The target is a bacterial DUF6922 domain-containing protein, possibly just one domain of it. The site is mostly helical, with basic side chains next to hydrophobic ones and a few loop residues around the edge. The binder is an antibody Fv.

Target sequence: MEFNKNLFWDVQVETLDLEKHARFIIERVVSRGNRQDWQLLKRVYGKERIRDEAVRIRSLDKKTVSFLSVYLGLEKAEFRCCS

Starting design: VH: QVQLQQSGAELMKPGASVKISCKSTGYTSPIIIIEWIKQRPGHGLEWIGEINLSIGGRNYNEKFKGKATFTADTSSNTAYMQLSSLTFEDSAVYYCARIVLTGNGISGYYWGQGTSVTVSS VL: DIVMTQSPSSLSASLGGRVTITCKASQDVGKYVGWYQHRPGKGPRLLIHYSGNLAPGIPSRFSGGGSGRDYSFNISNLEPEDIATYYCLQDFLDYTFGGGTKLEIK

Here is the predicted structure of the unmutated complex.
Amino acid sequence: MEFNKNLFWDVQVETLDLEKHARFIIERVVSRGNRQDWQLLKRVYGKERIRDEAVRIRSLDKKTVSFLSVYLGLEKAEFRCCS
Amino acid sequence: QVQLQQSGAELMKPGASVKISCKSTGYTSPIIIIEWIKQRPGHGLEWIGEINLSIGGRNYNEKFKGKATFTADTSSNTAYMQLSSLTFEDSAVYYCARIVLTGNGISGYYWGQGTSVTVSS
Amino acid sequence: DIVMTQSPSSLSASLGGRVTITCKASQDVGKYVGWYQHRPGKGPRLLIHYSGNLAPGIPSRFSGGGSGRDYSFNISNLEPEDIATYYCLQDFLDYTFGGGTKLEIK
Repeated sequence: MEFNKNLFWDVQVETLDLEKHARFIIERVVSRGNRQDWQLLKRVYGKERIRDEAVRIRSLDKKTVSFLSVYLGLEKAEFRCCS
Repeated sequence: QVQLQQSGAELMKPGASVKISCKSTGYTSPIIIIEWIKQRPGHGLEWIGEINLSIGGRNYNEKFKGKATFTADTSSNTAYMQLSSLTFEDSAVYYCARIVLTGNGISGYYWGQGTSVTVSS
Repeated sequence: DIVMTQSPSSLSASLGGRVTITCKASQDVGKYVGWYQHRPGKGPRLLIHYSGNLAPGIPSRFSGGGSGRDYSFNISNLEPEDIATYYCLQDFLDYTFGGGTKLEIK
């Protein structure tokens, strides 16, 4: 796993699948990841997949929503966490 | 060692489409990301976008949305870029590139030899 | 879109000399700036990433720095192989190259 293992303290990292667990991985990286983790996330999933998953995340903190709104070009009301 | 082999030069007419390939060999990684770069004579380099060969993640420069489409064959570690509705401005050398990441940084950055696309009537 | 304004567009310098190239971003790009060398007849080569980190195998006579909107790139002890066009690239939100700097050595 190229992502920082510390993001996944509560699961066995070897059981994570990039495709199946995309929303979970995206949520952890955007909420808790460092700059390197974020750069890797963009490269792994692409902007369109990150948008599709991020708008469906149930709970995101205020700073994370603001960052994603700018990155994705979306209004905050478009996020499930905020509508 | 990572090597990137691109398909050969293309001579095309305006309005046509062309598909360029980029095959990565050597170092195997669970994540292989191929970037595409355009160089027109006298215009420097433009980043077109990138594709993750493993799960199909894609990022496009907005300027190239609708022009470039990325696909991949994961069994052969080959990335493809299709350019549609060709115009004279699409005449350029197109490079693919691969970044290799280890630990906390870039461990390598490898470029293909370039594919020349010439669009003429 | 983030614009990278690269200066100068061309340089002429002597062997063993020193040059500086700058890029100014249209917004804060958080040090997500790299520097590339494109020599005639060769593919582009990454020299510097994350503002100041040398890419593997790149000699320490290449260096970079800066933050926020203002970034610089330096070559010292110029060698004939340094004849090339140099580009900055930001990869903060999307990807944008600067206009390039053509370096000639007299």

Numbering runs sequentially along each chain. Binder residues carry HC (heavy chain) or LC (light chain), and unlabelled residues belong to the target. Every effect comes from comparing computed models of the complex, so neither structures nor outcomes are measured. Each candidate is built on the best design so far, the reference, which is initially the starting design.

The first candidate combines HC S54Q in CDR-H2 and LC G30D in CDR-L1, where neither old residue holds a steady target contact. Benchmarked against the reference, it ranks higher for predicted binding, and both swaps carry forward. The new side chains make no steady contact either, so the contacts don't explain the gain.

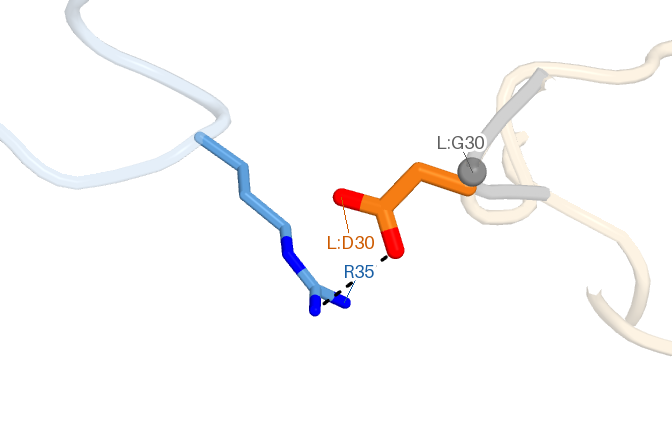
LC G30D near target R35, with the old side chain gray, the new one orange and target residues blue. Here and below, any dashes link polar atoms that lie close in one sampled model; the text counts only contacts that most of the models share.

Next come HC I33W, HC N59G and LC F92E. HC I33 rests against R43, HC N59 hydrogen-bonds to the K42 and K47 backbone and touches G46, and the LC F92 backbone bonds to K42. Compared with the reference, this trio is predicted to reduce affinity sharply. No reliable pose emerges. Crowding at R43 or the missing asparagine amide could be responsible, but the swaps can't be separated.

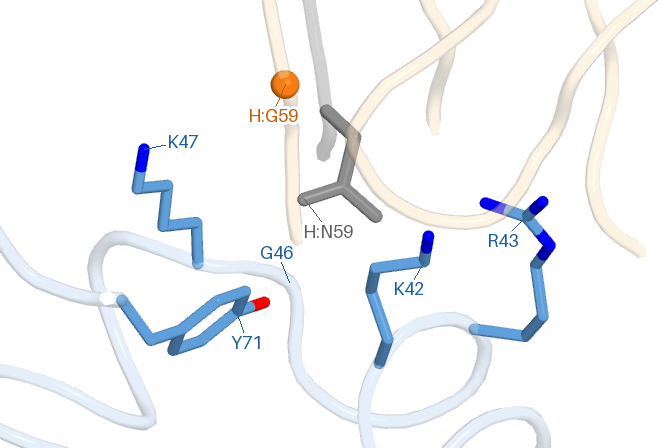
HC N59G with target K42, R43, G46, K47 and Y71.

Another candidate pairs HC N59W with HC N52V and LC D91T. Besides those HC N59 contacts, this involves HC N52, which lies against V44 and bonds to its backbone, and LC D91, which salt-bridges R43 and bonds through its backbone to Q39 and K42. The result is a large predicted affinity loss. Again the model can't place the binder with confidence, plausibly because so many polar anchors change together.

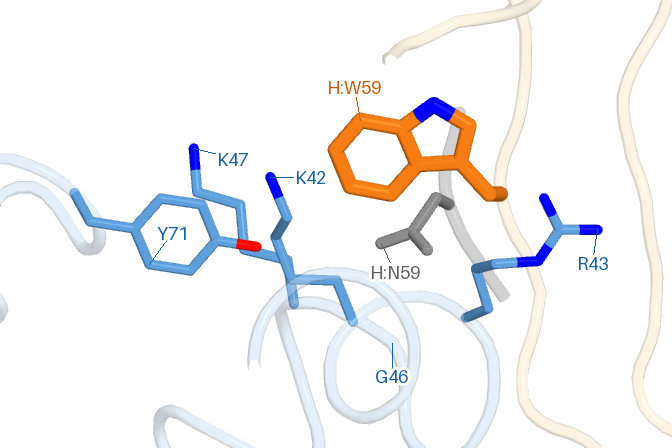
HC N59W with target K42, R43, G46, K47 and Y71.

HC E50D, HC N52Y and HC T102H alter a salt bridge to R43, the V44 contact and a faint touch on E2, respectively. Basically, they push predicted binding downward. HC D50 hardly reaches R43, suggesting aspartate is too short here. HC Y52 lies against L18 and V44, while HC I31 and HC I55 lose their hold on V44. HC H102 still only grazes E2.

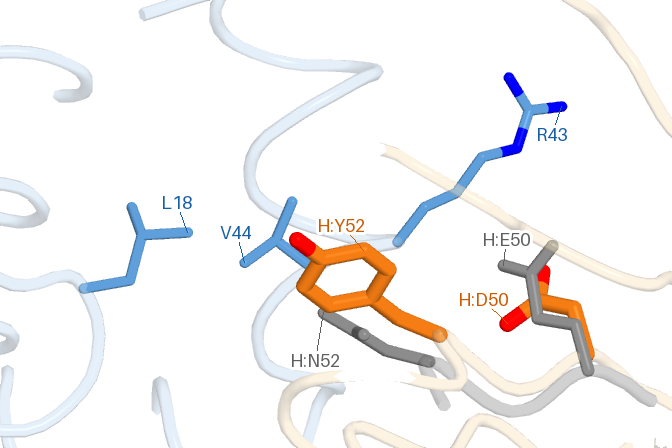
HC N52Y and HC E50D with target L18, R43 and V44.

LC Y95S, in CDR-L3, replaces a tyrosine that just brushes R43. Against the reference, it ranks far higher for predicted binding and is kept. Serine hardly touches R43 either, but HC E50 and HC I99 now press against that arginine, and HC G57 gains a backbone hydrogen bond with V44. The HC N52 bond to V44 and the LC D91 bond to Q39 drop out. My inference is that removing the ring lets the heavy chain settle more snugly around R43.

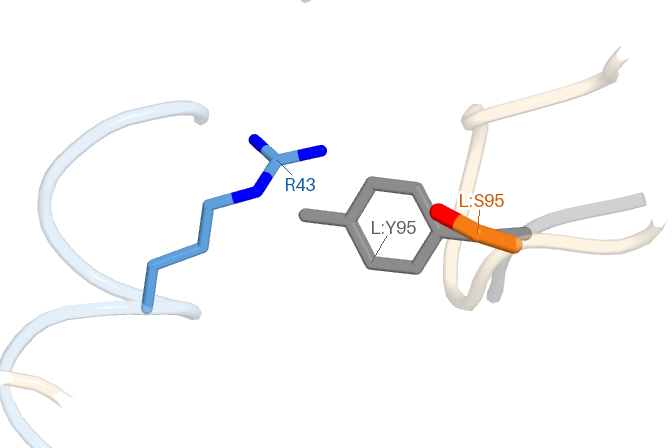
LC Y95S with target R43.

Now take HC I31K with LC Y50E. The CDR-H1 isoleucine sits against L40 and V44, and the CDR-L2 tyrosine both lies along R35 and hydrogen-bonds to it. The pair is predicted to cut affinity substantially. HC K31 salt-bridges E2 but leaves the hydrophobic patch, and LC E50 merely grazes Q36. Even with another new salt bridge, from LC D30 to R35, charge pairing seems a poor trade for the lost packing.

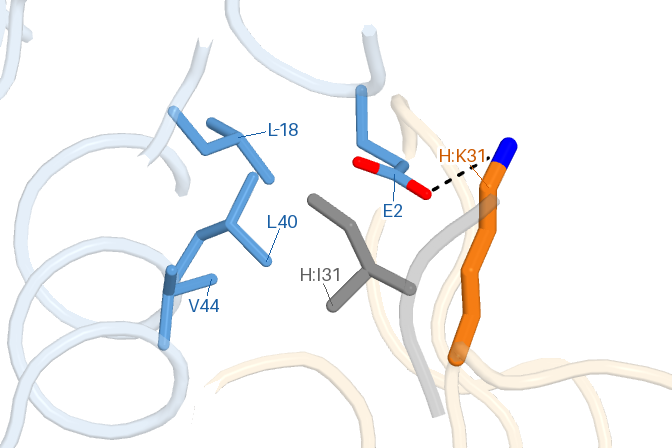
HC I31K with target E2, L18, L40 and V44.

In CDR-H3, HC G103P, HC S107A and HC Y109Q change a glycine that skims R35 and Q36 and two residues with no steady contact. This gives roughly predicted affinity parity, so the reference stays. HC P103 meets E2 and N4, and the other two remain off the target. HC L101 gains Q39, while HC G57 loses V44 and HC I99 loses R43, so the changes may simply cancel.

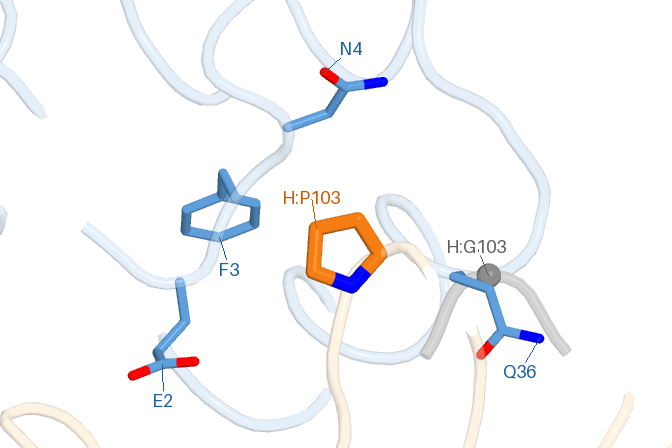
HC G103P with target E2, F3, N4 and Q36, the old binder laid onto the new pose.

HC G103D alone puts an acid in place of that same lightly touching glycine. In short, it moves predicted binding down. The aspartate only brushes E2 and Q36, and LC D91 regains its backbone bond to Q39. An unpaired charge near acidic E2 might be the cost, though the contacts are too faint to say.

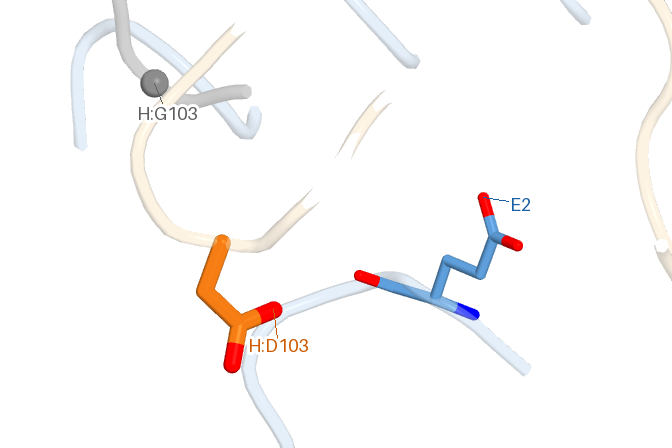
HC G103D with target E2, the old binder laid onto the new pose.

HC G103D is then combined with HC N104E, at a position with no steady contact, and LC Y50W, at the tyrosine on R35. This candidate ranks above the reference for predicted binding, and all three swaps carry forward. LC W50 covers both R35 and Q36, LC D30 gains a salt bridge and a backbone bond to R35, and HC L101 meets Q39. HC D103 now skims N34 and Q36, and HC E104 stays clear. A broad indole suits an arginine's flat face, making tryptophan the likeliest contributor, but it is never tested alone.

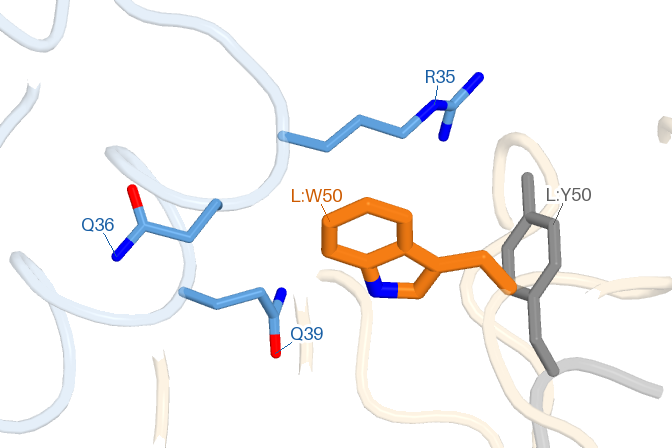
LC Y50W with target R35, Q36 and Q39.

HC D103F and LC D91A replace that peripheral aspartate and the CDR-L3 aspartate bridging R43. Relative to the reference, they are expected to weaken affinity greatly. HC F103 finds F3 and N4, but LC A91 has no salt bridge and only grazes Q39 and K42. HC I99 also slips off R43. Losing a charge partner for the arginine probably outweighs the new packing at the edge.

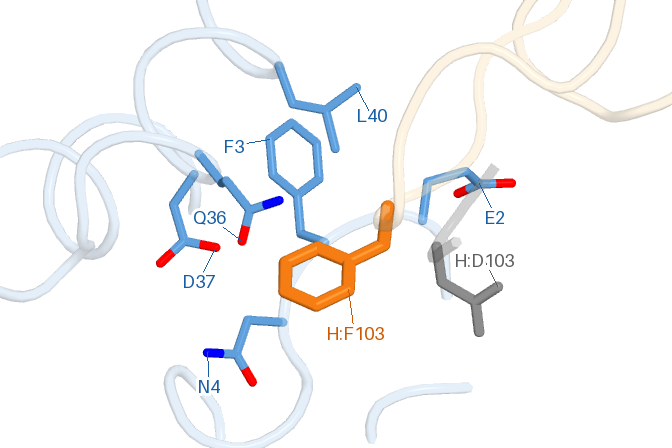
HC D103F with target E2, F3, N4, Q36, D37 and L40, the old binder laid onto the new pose.

LC D91N comes with LC Y32F and LC L93S. Alongside the R43 bridge, these affect a tyrosine lying across R35, W38 and Q39 and a leucine against F67 and Y71. The outcome is a steep predicted affinity loss. LC N91 keeps the backbone bond to Q39 but can't form a salt bridge, LC F32 loses W38, and LC S93 leaves the aromatic pair. Any of these could contribute.

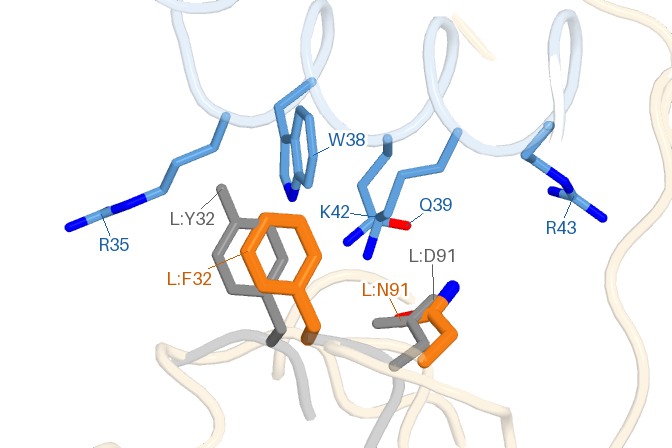
LC Y32F and LC D91N with target R35, W38, Q39, K42 and R43.

HC D103L and LC S95P both change residues with only glancing contacts, the former at N34 and Q36, the latter at K42 and R43. Basically, they push predicted binding far downward. HC L103 reaches F3 and N4, LC P95 holds no steady contact, and the HC E35 salt bridge to R43 disappears. Proline may distort CDR-L3, or leucine may pull the pose toward the target's N-terminus.

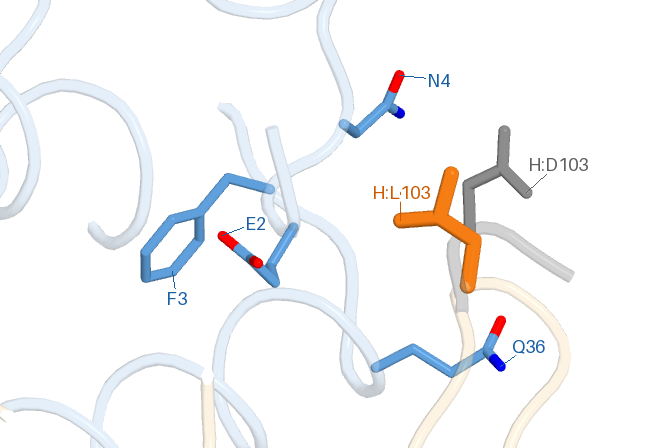
HC D103L with target E2, F3, N4 and Q36, the old binder laid onto the new pose.

Then come LC K31Q, LC Y32E and LC S95Y. The lysine skims R35, the tyrosine spans R35, W38 and Q39, and the serine brushes K42 and R43. Benchmarked against the reference, this candidate ranks much lower for predicted binding. LC Q31 still skims R35, while LC E32 salt-bridges it and bonds to Q39 but gives up the ring's packing. LC Y95 touches and hydrogen-bonds R43, yet HC G57 loses its bond to V44, consistent with the earlier suggestion that tyrosine here hinders the fit.

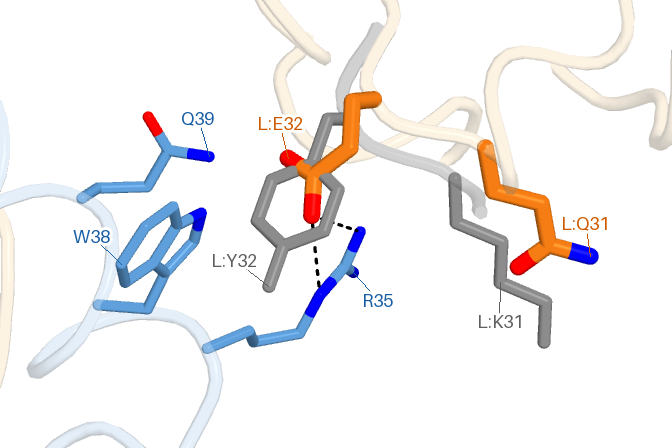
LC Y32E and LC K31Q with target R35, W38 and Q39.

HC I33Y and HC I55H replace the isoleucine on R43 and the one nestled among L18, V44 and Y45. Together they are predicted to reduce affinity severely. No dependable pose results. A ring may be too large at HC 33, as with tryptophan earlier, and histidine may be too polar for the hydrophobic patch.

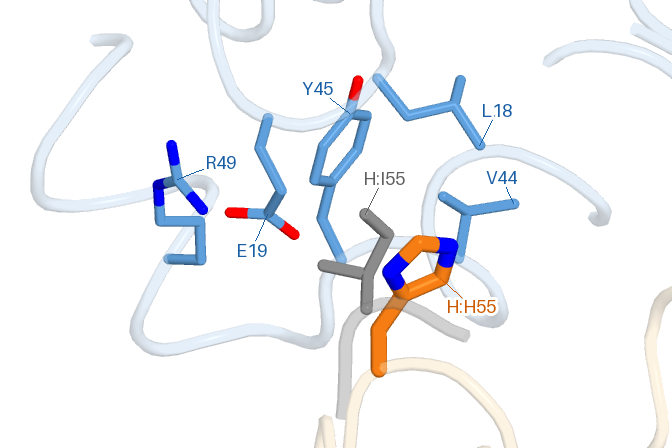
HC I55H with target L18, E19, V44, Y45 and R49.

HC P30Q, HC N52Q and LC D91E change residues that contact E2, V44 and R43, respectively. They give a large predicted affinity loss. HC Q30 only grazes M1, and HC Q52 stays on V44. LC E91 keeps its backbone bonds to Q39 and K42 but loses the salt bridge despite retaining the charge, so length probably matters too.

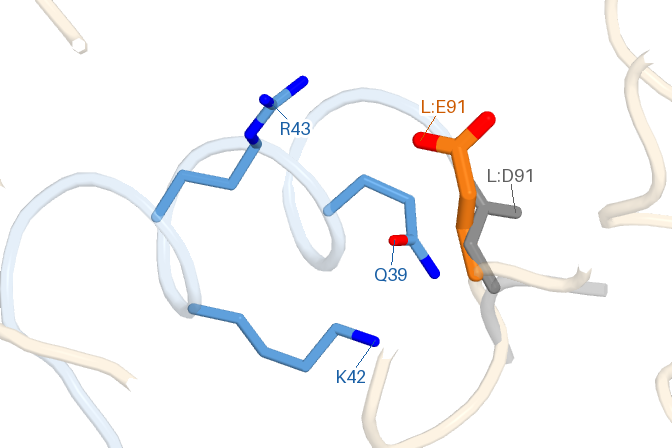
LC D91E with target Q39, K42 and R43.

The best design overall carries HC S54Q, HC G103D, HC N104E, LC G30D, LC Y50W and LC Y95S. It ranks far above the start for predicted binding, with a confidently modelled interface.

Final design: VH: QVQLQQSGAELMKPGASVKISCKSTGYTSPIIIIEWIKQRPGHGLEWIGEINLQIGGRNYNEKFKGKATFTADTSSNTAYMQLSSLTFEDSAVYYCARIVLTDEGISGYYWGQGTSVTVSS VL: DIVMTQSPSSLSASLGGRVTITCKASQDVDKYVGWYQHRPGKGPRLLIHWSGNLAPGIPSRFSGGGSGRDYSFNISNLEPEDIATYYCLQDFLDSTFGGGTKLEIK

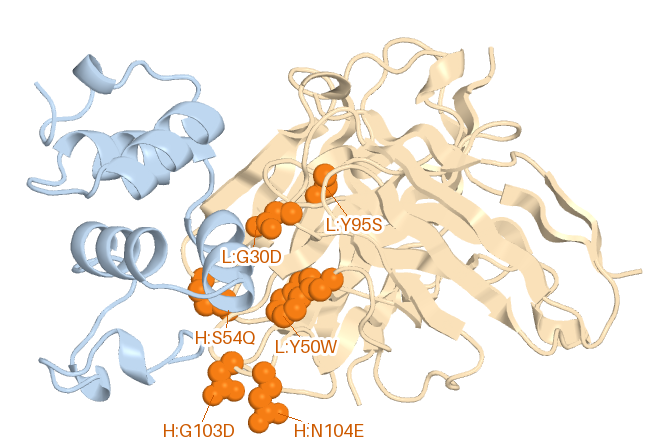
The whole final complex, with the target pale blue, the binder pale orange and side chains that differ from the start as orange spheres.

So what does this target want? The predictions favor surrounding R43 with acids of the right reach (HC E35, HC E50 and LC D91), flanked by HC I33 and HC I99, with a small serine at LC 95. They favor aliphatic side chains on the hydrophobic patches: HC I31 and HC I55 around L18 and V44, HC L101 on L40, and LC L93 beside LC F92 at F67. R35 is best served by aromatics at LC 32 and LC 50, with LC D30 supplying charge alongside. HC N52 on V44 and HC N59 on the K42 and K47 backbone look worth keeping.

The predictions disfavor trading packing for salt bridges, neutralizing or resizing the acids at R43, and putting rings at HC 33 or LC 95. Reaching for F3 and N4 from HC 103 brings no predicted gain. Most of these lessons come from combined swaps, and only LC Y95S and HC G103D are tested alone.